Single substitutions in a minibinder against a DUF4375 domain-containing protein

The target is the DUF4375 domain-containing protein from Devosia sp. 66-22.

Target sequence: MVAAVTALVISLSGANAAEEDARAAKVMWTAWLCSTYAELSGDAEEQRRLFTLGYSSGQRFVAAAAAGTITAEEANSIVPMVVGFLMAGPSEEFILGRVFESAANQGYDEVVKHDASGMYLELKDWVSDDELKASIASNKYMRGNCELLR

Starting binder, 91 residues: MKNKDKNEFNLGFPFTADRIRRLFERYAKKSKNPEHRKLFKKIVDDPELFEKAIKLFRKHARQELRNDSPMTLNEFLEYFAKYLEKQAKKQ

Here is the predicted structure of the unmutated complex.
């Protein structure tokens, strides 16, 4: 999930800028997923940093999509399908809010509603203990390399 | 409205039959798996198989969307191709 960070090493040109616009969608999604892990783990500083990163990346992506500069090939290979589905609404802020809620729900569900192997838990087995939630979320933050996302 | 048409359809939504056909046709030409290429060519060329494949594609795509799955469309298409290959082997 750090492919977008790798793209920052590449010297930008016109073609690279268009690819970076599509990668901004993946950075948006990943940053908001990571911010949810940080929130659940109790790391308010990282939650704020990652939320802000997701917001600025999302603004870049939405602007590029509205300008029509992202090709179908780039969209199909780089942009999360759920982001494409949510690209509708009366304003940029509305769209960003929909995407944020989707990524946050994914992050919450992974911590609360799945076991360590990724299998969905029955309702009675959902994680309710705050210390356990924080431990699981901290592990997902680390495994997702959220600290490297910039 | 060129930008509107490009943005709406280039992001793959809605999953109209025409859009799914284009995805399958491209996959039938571009997949690195020869069995997947043959399977998808057969599906595209047979109206009954295509109709069944569209229903399954939409069902599985809707499930991923309801689960907020982070798959790209290309990743989903690879998953779907493996699913169809498994179903064909049960024949």
């Amino acid at each position: 999930m750090v492919a977008a960070v790798t793209a920052l090493v590449i010297s930008l040109s016109g073609a690279n800028a268009a690819e970076e616009d599509a990668r901004a969608a993946k950075v948006m999604w990943t940053a908001w997923l990571c911010s949810t892990y940080a929130e659940l783990s109790g790391d308010a500083e990282e939650q704020r940093r990652l939320f802000t990163l997701g917001y600025s990346s999302g603004q870049r992506f939405v602007a590029a999509a509205a300008a029509g500069t992202i090709t179908a090939e780039e969209a199909n290979s780089i942009v999360p399908m759920v982001v494409g589905f949510l690209m509708a609404g009366p304003s940029e802020e509305f769209i960003l809010g929909r995407v944020f809620e989707s990524a946050a729900n994914q992050g919450y569900d992974e911590v609360v509603k799945h076991d360590a192997s990724g299998m969905y838990l029955e309702l009675k087995d959902w994680v309710s203990d705050d210390e356990l939630k924080a431990s699981i979320a901290s592990n997902k933050y680390m495994r997702g390399n959220c600290e490297l996302l910039r | 409205m060129k930008n509107k048409d490009k943005n709406e359809f280039n992001l793959g939504f809605p999953f109209t039959a025409d859009r799914i056909r284009r995805l399958f046709e491209r996959y039938a030409k571009k997949s690195k798996n020869p069995e997947h290429r043959k399977l998808f060519k057969k599906i595209v060329d047979d109206p009954e198989l295509f109709e069944k494949a569209i229903k399954l594609f939409r069902k599985h795509a809707r499930q991923e969307l309801r689960n907020d799955s982070p798959m790209t469309l290309n990743e989903f298409l690879e998953y779907f191709a493996k699913y169809l290959e498994k179903q064909a082997k049960k024949q």

Every structure and every ranking below comes from a structure prediction model's assessment of the interface, and none of it has been tested by experiment.

1. The first candidate carries L to P at position 11 of the binder, in the loop that precedes its first helix. In the starting design, which serves as the first template, L11 rests against the target's G84. The candidate ranks level with the template, which is therefore kept. The binder settles into a shifted pose in which P11 lies against the target's M87 instead. Nearby, binder F9 gains contact with I70 and the backbone of G12 hydrogen-bonds with that of G84, while F13 loses its contact with F85. Both side chains at position 11 are nonpolar, and the contacts gained and lost nearby may roughly cancel.

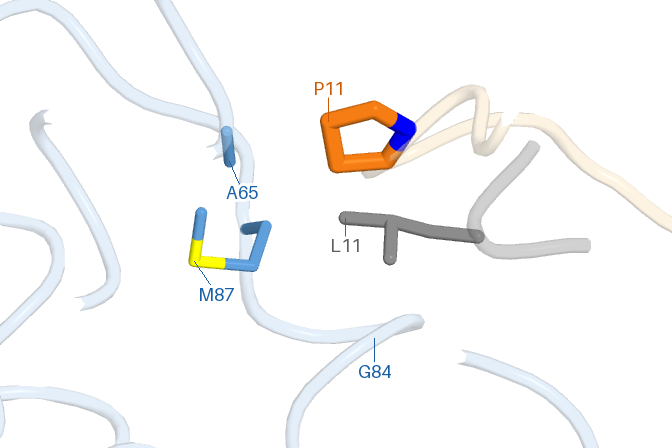
L11P in the binder, with the old side chain in gray, the new one in orange and the target's A65, G84 and M87 in blue. In every panel, a dashed line is a polar contact in that particular model; the discussion ignores those that don't recur across predictions.

2. The next substitution is N to M at position 10, in the same loop. N10 has no lasting contact with the target in the template. The candidate again ranks level, and the template stays as it is. M10 now reaches the target's A65, and the pose shifts as it does so. A long nonpolar side chain is a reasonable partner for an alanine, but this one small contact is probably too little to change the predicted ranking.

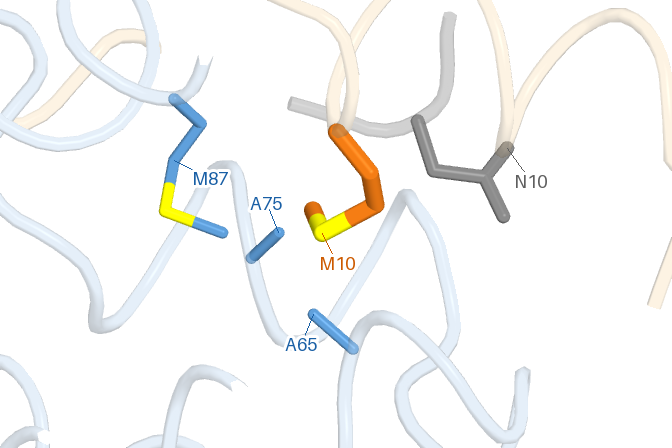
N10M in the binder, with the target's A65, A75 and M87.

3. At position 65, in the binder's third helix, L is replaced by I. L65 sits against M81, V82 and F85 of the target, a nonpolar patch. This candidate ranks higher and becomes the new template, so I65 is carried forward. The isoleucine meets the same target residues as the leucine did, although the pose moves. The two side chains are equally nonpolar and differ only in where they branch. The contacts do not explain the gain; a slightly better fit of the branched shape is possible but not shown.

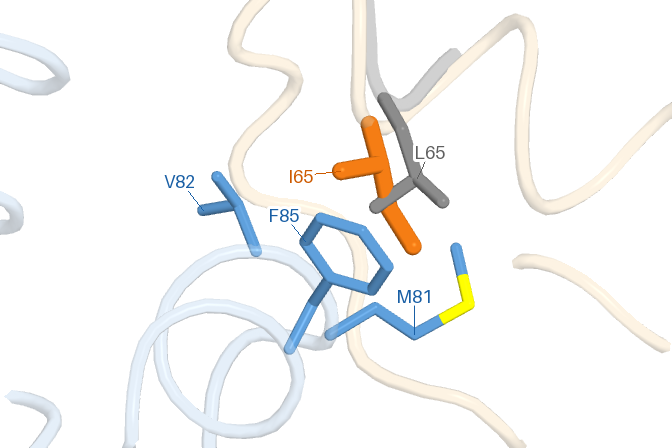
L65I in the binder, with the target's M81, V82 and F85.

4. The substitution N to W at position 67 lies near the end of the same helix. In the template, N67 only grazes the target's Q106. The candidate ranks lower, and N67 is retained. The much larger W67 comes no closer to Q106 than asparagine did. Meanwhile the pose shifts, and neighbouring binder residues lose ground: F15 leaves M81, I65 leaves V82 and D68 leaves S102. Tryptophan's bulk seems to cost more here than it returns, since it disturbs its surroundings without finding a nonpolar surface of its own.

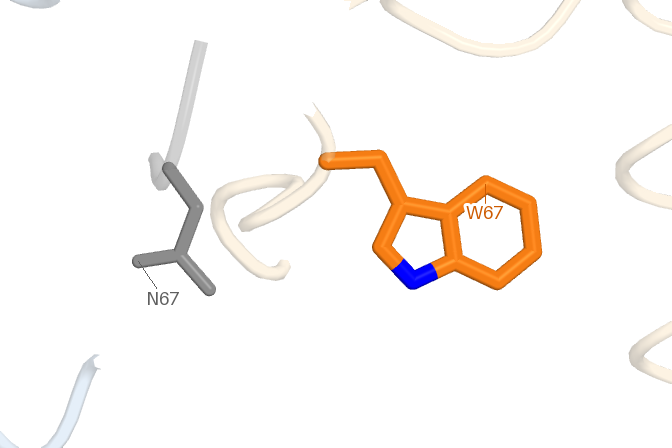
N67W in the binder, with no target residue close enough to be drawn.

5. Position 19, in the binder's first helix, changes from R to L. R19 makes a hydrogen bond to the target's N76. The candidate ranks lower, so the arginine stays. L19 has no lasting contact with the target, and no other change at the interface stands out. Leucine has no polar group in its side chain and cannot replace the hydrogen bond to N76, which is the likeliest reason for the fall.

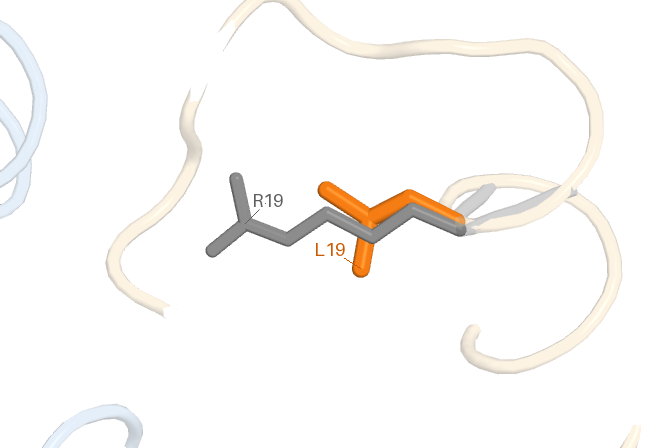
R19L in the binder, with no target residue close enough to be drawn.

6. A to R at position 61 places a long, charged side chain on the third helix, one turn before I65. A61 merely skims the target's M81. The candidate ranks lower, and the template is unchanged. R61 does lie against M81 and F85, and in the shifted pose F13 meets G84, F15 meets F85 and P70 meets P80. Against this, I65 loses F85, and D68 loses both its hydrogen bond and its packing with S102. The added size probably crowds this part of the helix, so that new contacts come at the expense of existing ones.

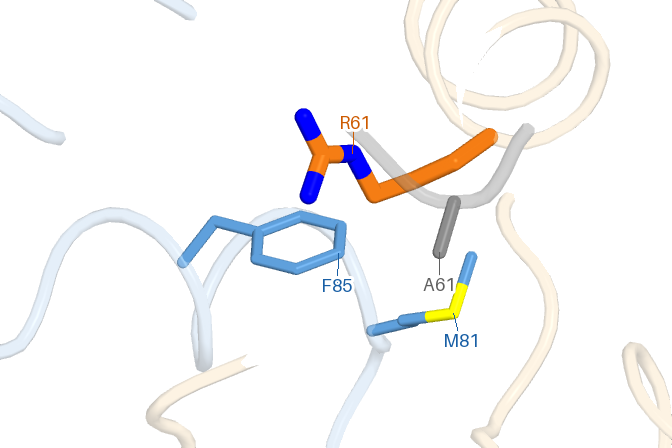
A61R in the binder, with the target's M81 and F85.

7. In the loop before the binder's fourth helix, T becomes M at position 72. T72 nestles against the target's S77 and I78. The candidate ranks lower, and T72 is kept. M72 still touches S77 and I78 and extends to V79 and P80 as well, while the backbone of F13 gains a hydrogen bond with that of G84. The contacts alone would suggest an improvement, so they do not explain the result. One possibility is that a longer, more flexible side chain fits less comfortably here than the compact threonine.

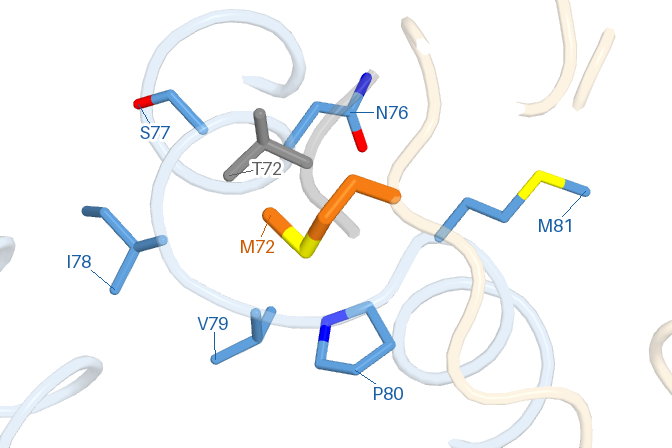
T72M in the binder, with the target's N76, S77, I78, V79, P80 and M81.

8. Position 19 is varied once more, this time from R to Q. The template still has R19 hydrogen-bonded to the target's N76. The candidate ranks lower, and R19 remains. Q19 makes no lasting contact with the target, although R26, further along the first helix, now lies against E73. Glutamine is polar but shorter than arginine and uncharged. As with leucine at this position, the hydrogen bond to N76 disappears, which suggests that polarity alone does not make up for arginine's reach or charge.

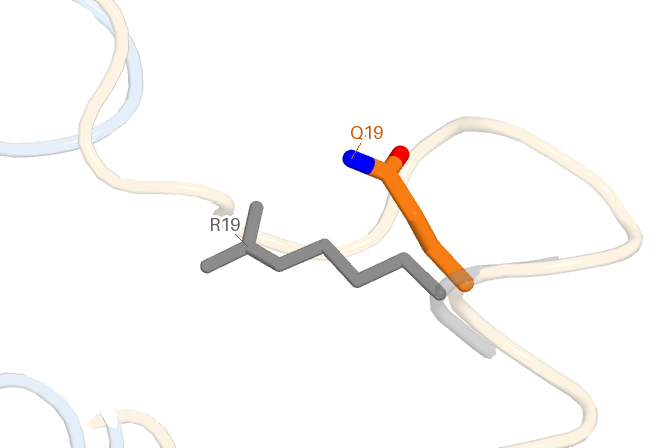
R19Q in the binder, with no target residue close enough to be drawn.

9. P to E at position 70 falls in the loop that follows the third helix. P70 lies against the target's W29. The candidate ranks higher and is the new template, now carrying both I65 and E70. E70 hydrogen-bonds to T30 in place of the contact with W29. The pose also shifts: F15 moves from M81 to F85, A61 now touches M81 and F85, and D68 gives up its contacts with S102. The new polar contact may contribute, but the rearrangement around it makes its share uncertain.

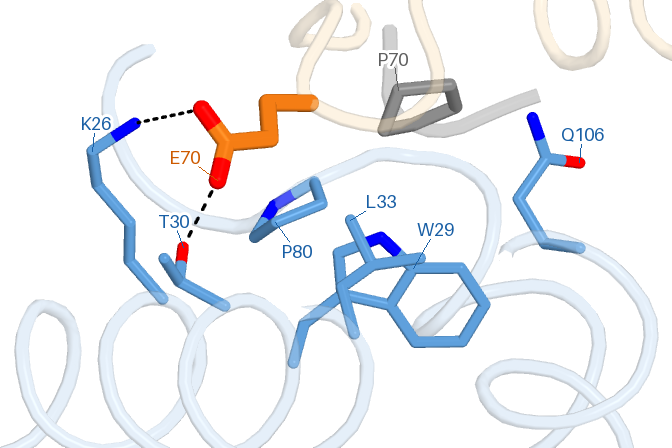
P70E in the binder, with the target's K26, W29, T30, L33, P80 and Q106.

10. In the fourth helix, F is replaced by M at position 76. F76 sits against the target's M81. The candidate ranks level with the template, and F76 stays. M76 holds the same contact with M81; elsewhere F15 gains M81 while A61 loses F85. Phenylalanine and methionine are both large and nonpolar, so either seems able to cover M81, and an aromatic ring does not appear to be essential.

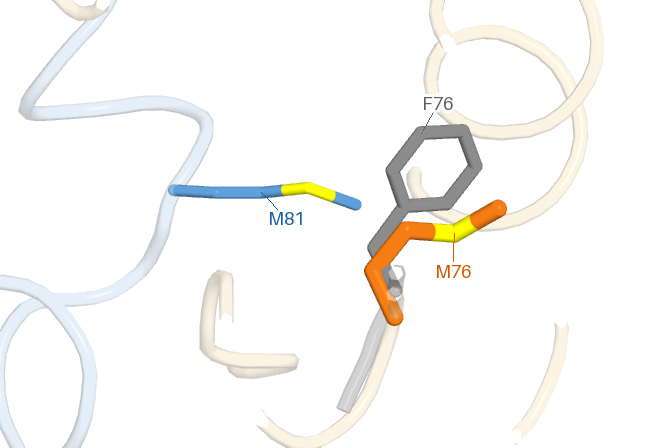
F76M in the binder, with the target's M81.

11. The substitution F to R at position 13 puts a charge into the loop before the first helix. In the current template, F13 makes only glancing contact with the target's G84, F85 and M87. The candidate ranks level, and the phenylalanine is kept. R13 is just as lightly placed, near G84, M87 and A88. Binder R66 picks up a contact with H114, and L11 loses one with M87. Because F13 is hardly engaged in this pose, even a marked change in chemistry probably has little to disrupt.

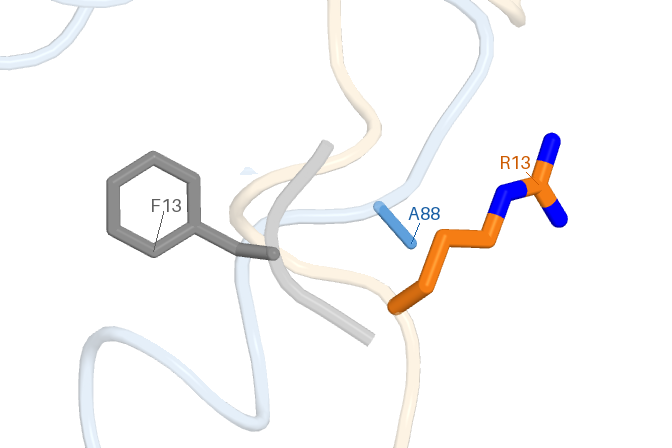
F13R in the binder, with the target's A88.

12. Position 70 changes again, from E to L. E70 holds the hydrogen bond to the target's T30. The candidate ranks level, and E70 remains in the template. L70 returns to the surface of W29, as the original proline did, and the hydrogen bond to T30 is gone, along with one from the backbone of S69 to W29. Nonpolar contact with the tryptophan may offset the lost polar ones. The bond to T30 therefore does not look indispensable, and part of the earlier gain may come simply from removing the rigid proline.

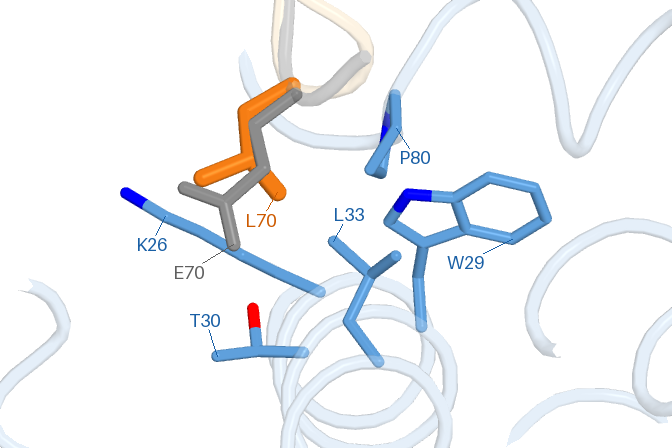
E70L in the binder, with the target's K26, W29, T30, L33 and P80.

13. Near the start of the binder, F is exchanged for D at position 9. F9 lightly brushes the target's G89 and I95. The candidate ranks level, and F9 is retained. D9 has no lasting contact with the target, the pose shifts, and L11 loses M87. A small acidic side chain cannot replace a large aromatic one on a nonpolar surface, but F9 contributes so little in this template that its loss is probably cheap.

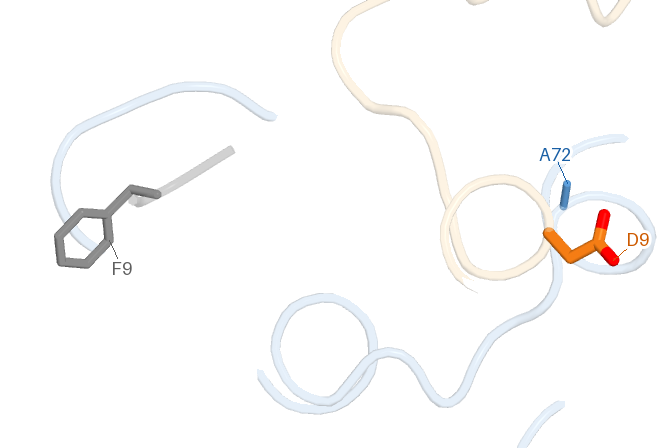
F9D in the binder, with the target's A72.

14. Position 61 is tested again, now from A to L. In the current template, A61 touches the target's M81 and F85. The candidate ranks lower, and the alanine stays. L61 keeps M81 but loses F85, and the backbone hydrogen bonds from R66 to Q106 and from S69 to W29 are both lost. Leucine is nonpolar where the earlier arginine was charged, yet both rank lower. The property they share is size, so crowding is the likelier cause.

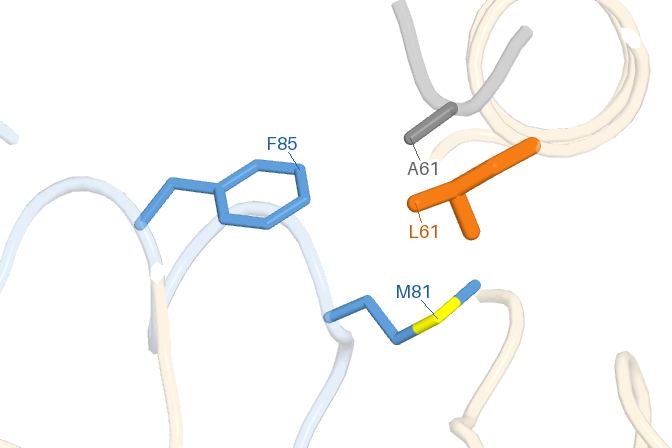
A61L in the binder, with the target's M81 and F85.

15. The last substitution is F to T at position 15, where the loop approaches the first helix. F15 lies against the target's F85. The candidate ranks higher and is carried forward. T15 still touches F85, and the pose shifts around it: L11 moves from M87 to A75, F13 gains M81 and P14 gains F85, while A61 loses both M81 and F85. A smaller side chain here may leave room for its loop neighbours to come closer to the target.

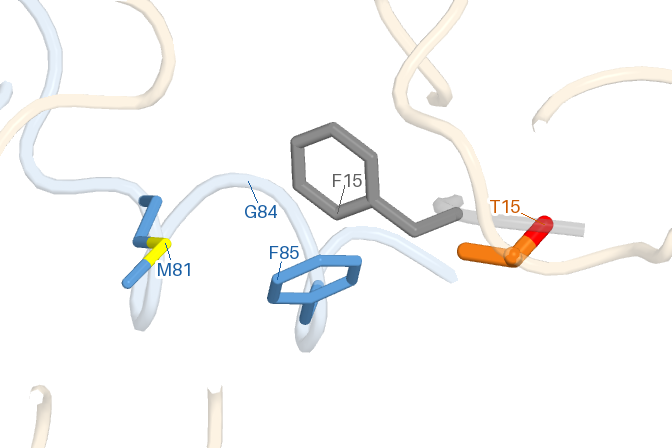
F15T in the binder, with the target's M81, G84 and F85.

The overall best is this last candidate, which combines L65I, P70E and F15T. It ranks far higher than the starting design, and its interface is predicted with confidence.

Final binder: MKNKDKNEFNLGFPTTADRIRRLFERYAKKSKNPEHRKLFKKIVDDPELFEKAIKLFRKHARQEIRNDSEMTLNEFLEYFAKYLEKQAKKQ

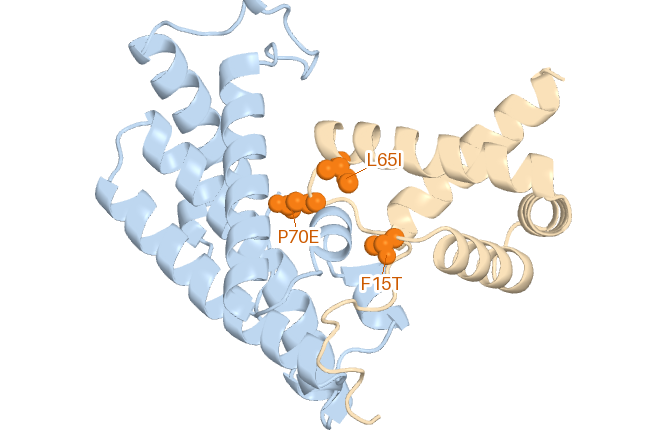
The whole final complex, with the target in pale blue, the binder in pale orange and the side chains that differ from the start as orange spheres.

What this target appears to want is, first, a nonpolar face against M81, V82, G84 and F85. In the final model, binder residues F13, P14, T15, I65, M71 and F76 share this surface. The predictions favor isoleucine over leucine at position 65 and accept either phenylalanine or methionine at 76. At 15, compact threonine ranks above phenylalanine, so more aromatic bulk is not always better.

The front loop covers a second nonpolar region, with F9 against V62, A66, M87, S91 and I95, and L11 against F61, A65 and A75. Large nonpolar side chains suit these surroundings. The level results for F9D and F13R do not settle the matter, because both were tried when those phenylalanines were only lightly engaged.

The loop leading into the fourth helix pairs its backbone with the target: M71 with M81, and L73 and N74 with N76. Between them, T72 sits against S77 and I78, where the predictions favor a short side chain over methionine. Next to this stretch, S69 and E70 reach W29 and T30. Glutamate and leucine rank alike at 70, so either polar or nonpolar contact may serve, and the original proline is the weaker choice.

The predictions also favor leaving some positions alone. Alanine at 61 ranks above both arginine and leucine, which argues against bulk there, and tryptophan at 67 is similarly unrewarded. Arginine at 19 ranks above leucine and glutamine, but its hydrogen bond to N76 is absent from the final model, so the reason for keeping it is less certain than the preference itself.